Designing a nanobody against a horse immunoglobulin V-set domain

How can a flexible loop grip the side of a beta sheet? On this immunoglobulin V-set domain-containing protein from Equus, the site mixes greasy and aromatic side chains with polar ones, bordered by prolines and charged groups. A binder must shield the greasy parts from water without stranding polar groups that need partners.

The target sequence is: MQSLSAPAHRGYVPWKGLLLISRSLPSGPNAAEGQNVILVVQNLPRNLLGYNWFKGDRPSPKTEIAHYDIDRKTLIPGLAFTGRETICPYGSLLLANVTMEYAGNYTVFVIKRRLQYEVAIAQLHVHKPVPKPSTGIVKRRKHSRYIT

The starting nanobody is: EVQLVESGGGLVEAGGSLRLSCVASGLTFSTHVLAWFRQVPGQEREFVSHIRLSDGSTYYADSVKGRFTISRDNAKNAMYLQMNELKPDDTAVYYCAAAKRDSLLPQVPELYEFWGQGTQVTVSS

Backbone model:
């Protein structure tokens, strides 16, 4: 895998709070249920304390997926943790075998020292898999409405 | 259930001092952080200070560091904010808040489950 190296310039102005989250993995035209998705964190500032991921566009105790404490090297699941989520090195979020319920906004806080942080939001789109073209025998689908 | 009641607000001259109190009831082993926030009408709540109950560690916003001191009295189940060298910019409603979980984001108000009703602090020039 391509490694991300630190910028060649040292000890200089940190990135100005710009956190770019690449949508590359789920943005393909065939992003479908059952796929793994990575929400990529880019332009990380230096001297981080951790990462905190939330489902939705607002932080809340109910929507916290997990946070990772860099110094303690510990992931702490939140109330929205399902077991399908991994906070990768450098803060990206891997979602395994997503369902339609995983669609929507995700918020990351990149946590800096001295009570500072940077925030980014990414939208994940999830689609049903494209069904194989039928041979015309599936007109029986409507007959299943007999049960009441 | 955690309940928080603030007191000690009032009118004070610039350069003066004021001590806020927050009496907490219903604290449980799951309550990990007590904090002070402040709000000026029309603005978002601003973090002031917090204290972690497990180890007593404290943090301060840069705007108040060196002037404000957070403390607690376990026997009275109370938290205090000593405010010295007050400035007109410190005028706000001050809120006591509590969170059940330790967090790397003590400055984010949305992560606090319990809030007091607030006490007004007005600093005249």
């Amino acid at each position: 895998m391509q490694s991300l190296s630190a910028p060649a310039h040292r000890g200089y102005v940190p990135w100005k709070g710009l956190l770019l989250i690449s949508r590359s993995l789920p943005s393909g035209p065939n992003a479908a249920e059952g796929q793994n998705v990575i929400l990529v964190v880019q332009n990380l500032p230096r001297n981080l304390l951790g990462y905190n991921w939330f489902k939705g566009d607002r932080p809340s105790p109910k929507t916290e997926i997990a946070h990772y404490d860099i110094d303690r090297k510990t992931l702490i699941p939140g109330l929205a943790f399902t077991g399908r989520e991994t906070i990768c090195p450098y803060g990206s979020l891997l979602l395994a075998n997503v369902t339609m319920e995983y669609a929507g906004n995700y918020t990351v806080f990149v946590i800096k020292r001295r009570l500072q942080y940077e925030v980014a939001i990414a939208q994940l789109h999830v689609h049903k898999p494209v069904p194989k073209p039928s041979t015309g025998i599936v007109k029986r689908r409507k007959h299943s409405r007999y049960i009441t | 259930e955690v309940q928080l009641v603030e007191s000690g607000g009032g009118l004070v001259e610039a350069g003066g001092s004021l001590r806020l109190s927050c009496v907490a009831s219903g604290l449980t082993f799951s309550t990990h952080v007590l904090a002070w926030f402040r709000q000026v009408p029309g603005q978002e709540r601003e973090f002031v200070s917090h204290i972690r109950l497990s180890d007593g560690s404290t943090y301060y916003a840069d705007s108040v560091k060196g002037r404000f001191t957070i403390s607690r009295d376990n026997a009275k189940n109370a938290m205090y904010l000593q405010m010295n060298e007050l400035k007109p910019d410190d005028t706000a409603v001050y809120y006591c808040a509590a969170a059940k979980r330790d967090s790397l984001l003590p400055q984010v108000p949305e992560l606090y489950e319990f809030w007091g009703q607030g006490t007004q602090v007005t600093v005249s020039s």

All structures and binding outcomes here are predicted, and none is measured. Numbering runs sequentially along each chain, not by an antibody scheme. Each mutant is built from, and compared with, the best design so far, called the reference. Mutations are always in the binder, whose CDR3 loop supplies most of the starting interface.

1. Does methionine in place of Ala99 reduce the binder's predicted affinity? No, it raises it, and Met99 is carried forward. Neither side chain at this CDR3 position touches the target steadily, and a salt bridge from binder Asp62 to target Arg114 disappears. The contacts do not explain the gain, though methionine may support the loop from within.

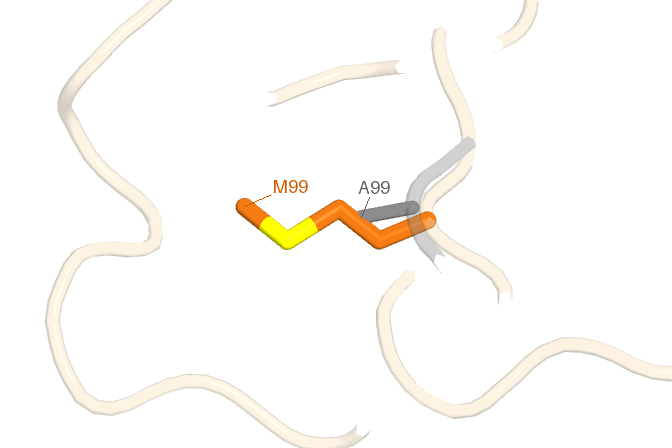
Methionine in place of Ala99, with the old binder laid onto the new pose and no target residue near enough to draw; close-ups show old side chains in gray, new ones in orange and target residues in blue. Dashes in these pictures mark polar contacts in a single prediction; the text counts only contacts that most of the models share.

2. How do alanine in place of Ser103, isoleucine in place of Leu105 and threonine in place of Val108 change predicted binding? They erode it severely, leaving no reliable placement on the target. In the reference, Ser103 only grazes target His67, but Leu105 nestles among target Asn52, Phe109, Ile111 and Tyr117, and Val108 leans on that same tyrosine. Threonine's hydroxyl may suit this greasy spot poorly, but the three CDR3 mutations cannot be separated here.

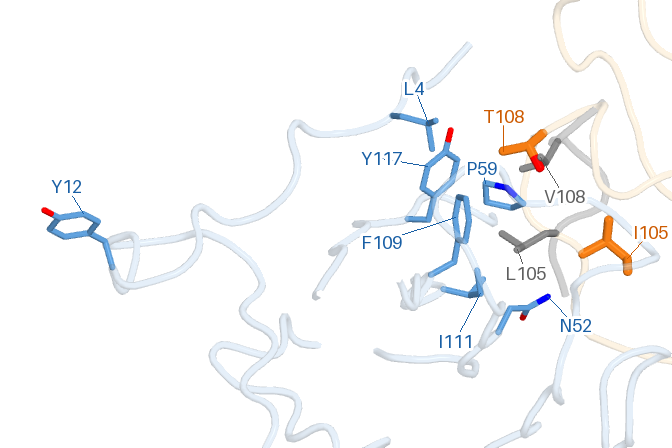
Isoleucine in place of Leu105 and threonine in place of Val108, with target residues including Asn52, Phe109, Ile111 and Tyr117.

3. Would the mutant with isoleucine in place of Leu111 be expected to bind less well than the reference? Yes, less well. This CDR3 leucine spans target Phe54, Pro59 and Ser60, whereas isoleucine keeps only Phe54. The two are equal in size, so branching next to the backbone probably puts the bulk in the wrong place.

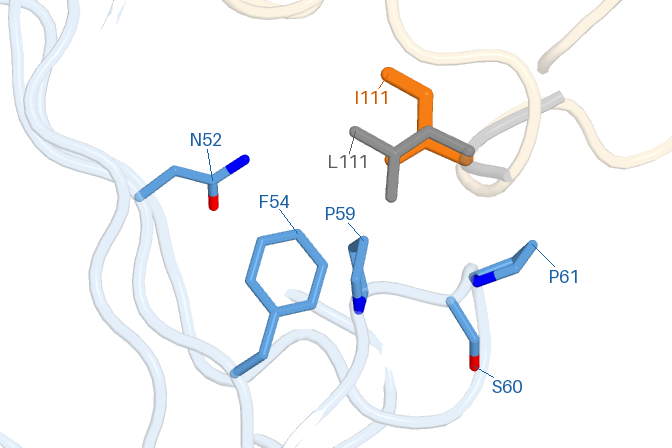
Isoleucine in place of Leu111, with target Asn52, Phe54, Pro59, Ser60 and Pro61.

4. How is predicted binding affected by tyrosines in place of Leu104 and Leu105, with leucine in place of Gln107? Very negatively, and the complex can no longer be modelled with confidence. Leu104 ordinarily lies against target Gly50, His67, Asp69 and Ile111, while Gln107 hydrogen-bonds to the backbone of target Leu115. Leucine cannot make that side-chain bond, and two rings may crowd the sheet, although no single mutation can be blamed.

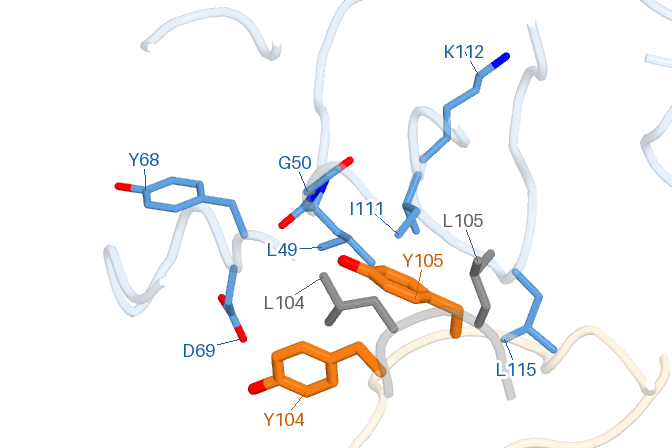
Tyrosines in place of Leu104 and Leu105, laid onto the earlier design's pose, with target residues including Gly50, Tyr68, Asp69 and Ile111.

5. Does serine in place of Tyr59 lower the computed affinity? No, it increases it, and this mutant becomes the reference. The CDR2 tyrosine rests against target Arg114 and Leu115, while serine touches only Leu115. Losing a contact does not itself explain a gain, but a smaller side chain may let this edge settle more comfortably.

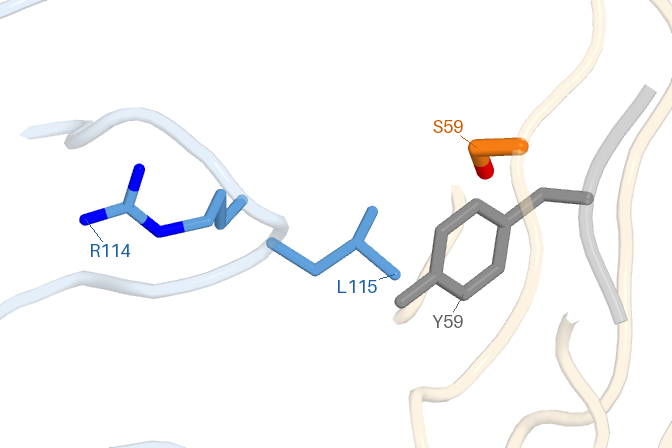
Serine in place of Tyr59, with target Arg114 and Leu115.

6. What does threonine in place of Glu110 do to predicted binding? It leaves it about as it is, so Glu110 stays. The CDR3 glutamate lies against target Pro59, and threonine instead hydrogen-bonds to that residue's backbone. A new hydrogen bond need not pay, since both partners give up water to form it.

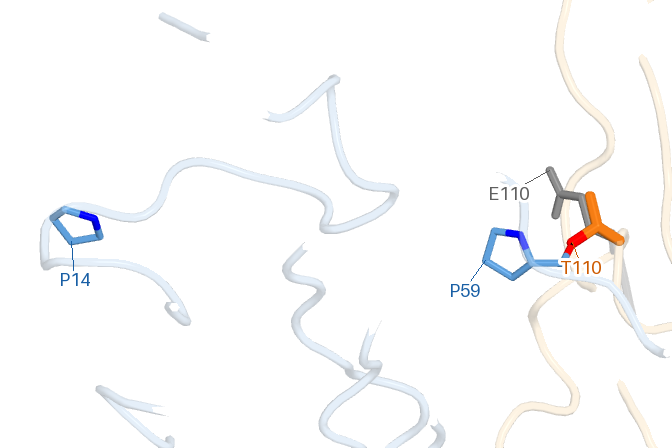
Threonine in place of Glu110, with target Pro14 and Pro59.

7. Is the mutant with proline in place of Leu111 predicted to bind less well than the reference? Yes, far less well, with no trustworthy bound arrangement. Proline lacks the reach that lets leucine cover target Phe54, Pro59 and Ser60. It also constrains the backbone, which may distort CDR3.

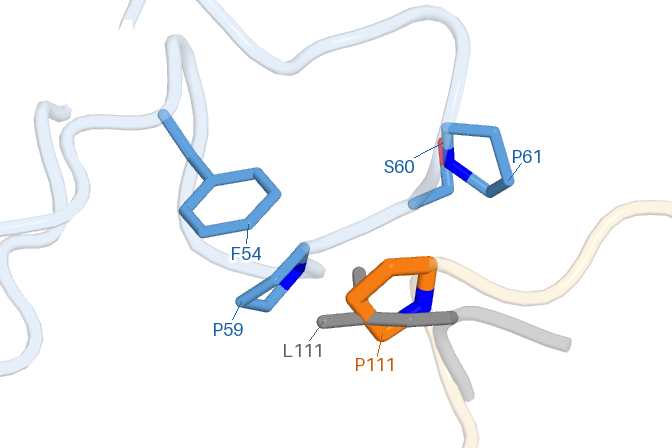
Proline in place of Leu111, with target Phe54, Pro59, Ser60 and Pro61.

8. How is modelled binding affected by isoleucine in place of Leu105 alone? It isn't, really, and Leu105 is kept. Isoleucine holds on to target Phe109 and Ile111, trading Asn52 and Tyr117 for Phe54. This hollow seems to accept either hydrocarbon shape, so the second mutant's collapse probably involves its other mutations or their combination.

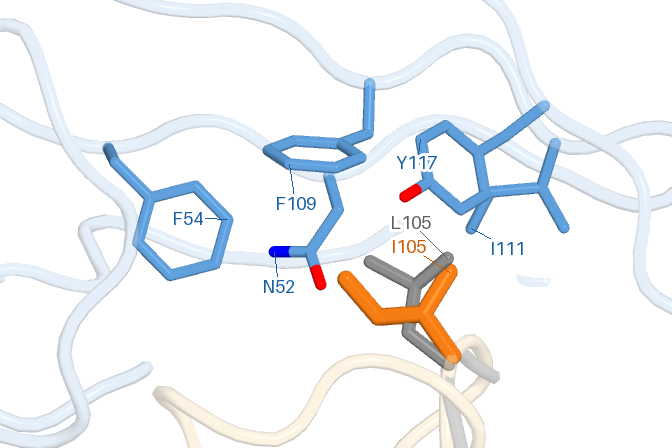
Isoleucine in place of Leu105, with target Asn52, Phe54, Phe109, Ile111 and Tyr117.

9. Do arginine in place of Ser59, serine in place of Leu105 and proline in place of Val108 reduce predicted affinity? Yes, greatly. The binder shifts, with Arg59 close to the like charge of target Arg113 and Ser105 merely brushing target His67 and Asp69. Pro108 now covers target Phe109, Ile111 and Tyr117, but binder Leu104 leaves its usual seat for target Arg72. Repulsion and the lost leucine could both contribute.

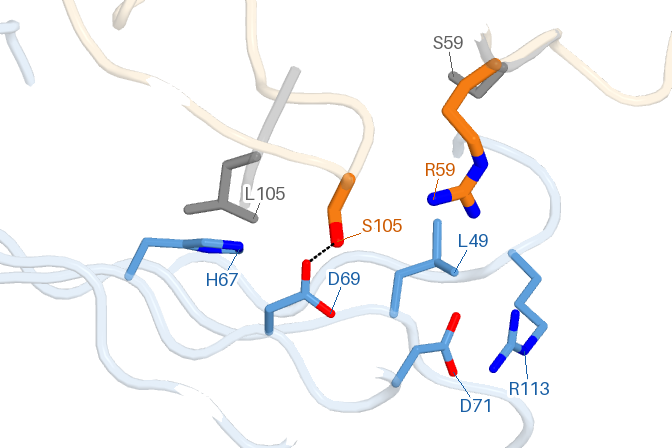
Serine in place of Leu105 and arginine in place of Ser59, with the old binder laid onto the new pose, near target Leu49, His67, Asp69, Asp71 and Arg113.

10. How does aspartate in place of Arg101 change computed binding? It weakens it. The CDR3 arginine hydrogen-bonds to the backbone of target Pro77, whereas aspartate, too short and unable to donate that bond, finds no lasting partner. The binder moves: its Asp102 gains contact with target His67 and Ile76, but its Glu110 and Glu113 let go of target Pro59 and Pro61. Arginine may therefore help to position the whole loop.

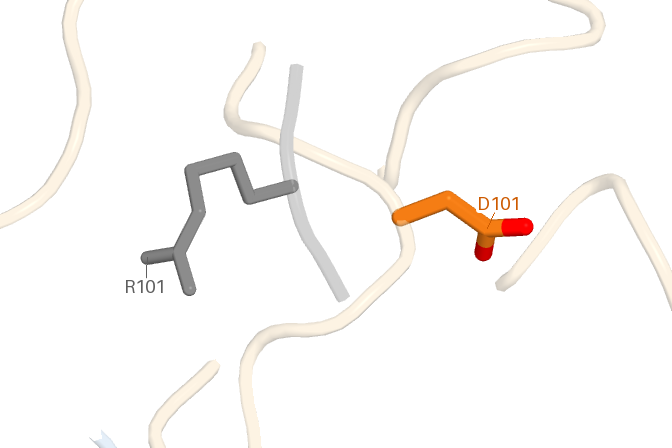
Aspartate in place of Arg101, with the old binder laid onto the new pose and no target residue near enough to draw.

11. Would valine in place of Leu111 give weaker predicted binding than the reference? Yes, weaker. Like isoleucine, valine keeps target Phe54 but misses Pro59 and Ser60. Binder Leu104 and Leu105 pick up target Gly50 and Phe54, respectively, without making good the loss. Reach again seems to matter.

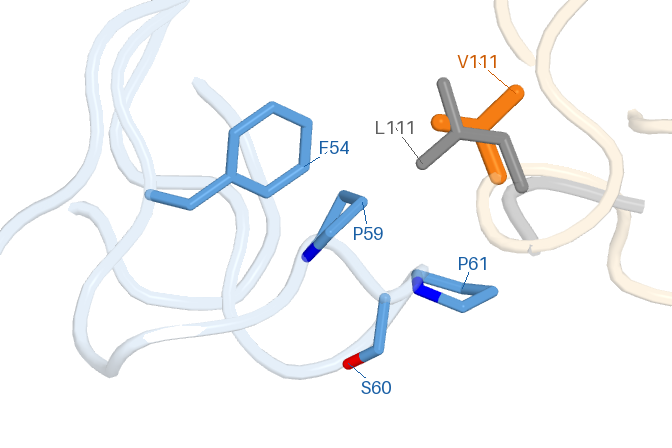
Valine in place of Leu111, with target Phe54, Pro59, Ser60 and Pro61.

12. How is expected binding affected by arginine in place of Leu105? Negatively, and by a wide margin. Arginine hydrogen-bonds to target Asn52 and the backbone of Tyr68, but abandons Phe109 and Tyr117. The binder shifts, and its Leu104 loses target His67, Asp69 and Ile111. The new polar bonds apparently cannot repay the cost of placing a charge here and unseating a neighbor.

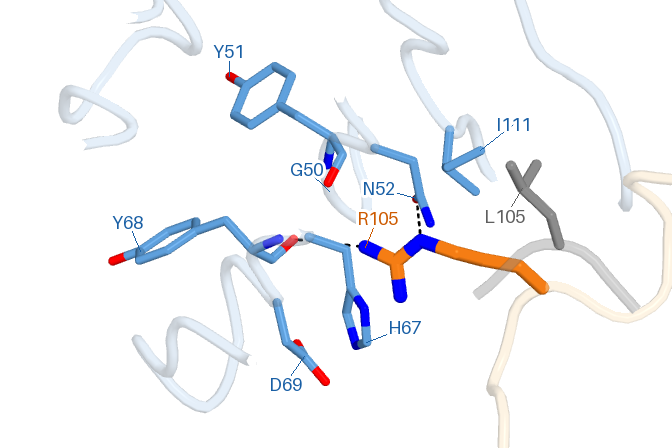
Arginine in place of Leu105, with target residues including Asn52, His67, Tyr68, Asp69 and Ile111.

13. Does glycine in place of Val108 reduce the modelled affinity? Yes, sharply, and no dependable docking emerges. Valine's only steady partner is target Tyr117, so a sparse set of contacts is no sign that a residue is dispensable. Glycine removes the side chain that meets the ring and probably loosens the loop too.

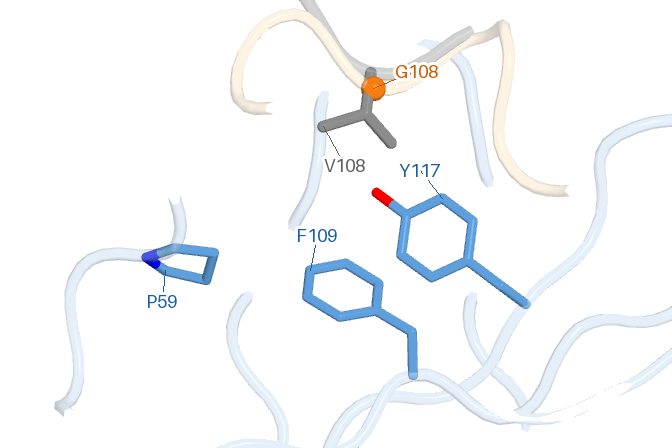
Glycine in place of Val108, with target Pro59, Phe109 and Tyr117.

14. What do leucine in place of Arg101, methionine in place of Leu111 and tryptophan in place of Glu113 do to predicted binding? They erode it. Met111 keeps leucine's partners and adds target Pro61, while Trp113 keeps Pro61 and adds target Leu79. Leu101, however, only skims Leu79 and loses the hydrogen bond to target Pro77. That loss may outweigh the added contact, as the aspartate mutant would suggest, but these mutations are not isolated.

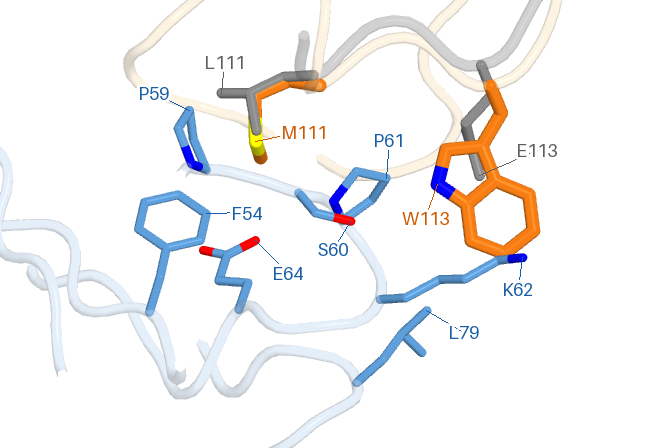
Methionine in place of Leu111 and tryptophan in place of Glu113, with target residues including Phe54, Pro59, Ser60, Pro61 and Leu79.

15. Would a mutant with valine in place of Thr28, serine in place of Phe29 and serine in place of Asp102 be expected to bind less well than the reference? No, it is predicted to bind better, and all three are kept. The two CDR1 positions make no steady target contact before or after. In CDR3, Asp102 grazes target His67 and Arg72, and Ser102 only His67. The contacts offer no explanation, and no one mutation can take the credit.

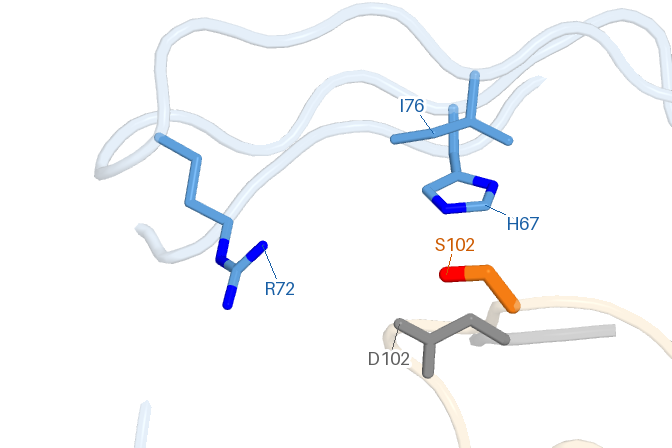
Serine in place of Asp102, with target His67, Arg72 and Ile76.

This last mutant is the best overall, with a confidently modelled interface and far better predicted binding than the start. It carries Val28, Ser29, Ser59, Met99 and Ser102.

Its sequence is: EVQLVESGGGLVEAGGSLRLSCVASGLVSSTHVLAWFRQVPGQEREFVSHIRLSDGSTSYADSVKGRFTISRDNAKNAMYLQMNELKPDDTAVYYCAAMKRSSLLPQVPELYEFWGQGTQVTVSS

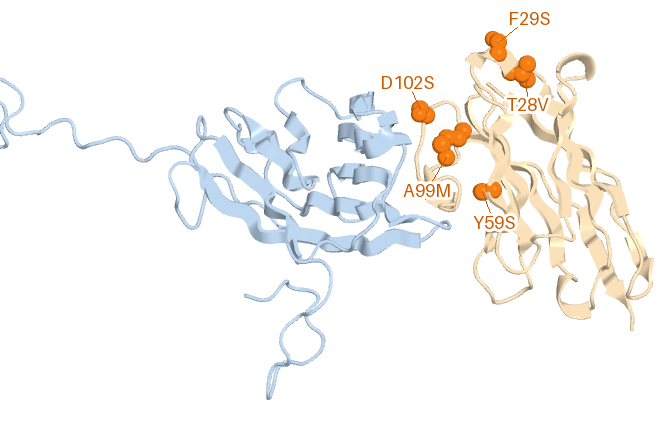
The whole final complex, with the target in pale blue, the binder in pale orange and side chains that differ from the start as orange spheres.

What, then, does this target want? The predictions favor a CDR3 that lays aliphatic side chains across the sheet: Leu104 on target His67, Asp69 and Ile111, leucine or isoleucine at 105 against target Phe109 and Ile111, and Val108 on target Tyr117. Position 111 does best with leucine, which reaches from target Phe54 to Pro59 and Ser60. Binder Arg101 and Gln107 add hydrogen bonds to the backbone of target Pro77 and Leu115, although the glutamine is never tested alone. At the edges, serine is preferred to tyrosine at binder position 59, and 110 accepts glutamate or threonine.

The predictions disfavor arginine at 105, aspartate at 101, glycine at 108, and isoleucine, valine or proline at 111. Tyrosines at 104 and 105 and arginine at 59 are suspect, but appear only alongside other mutations. Every predicted gain comes from outside the central contacts, which argues for preserving that core and varying its surroundings.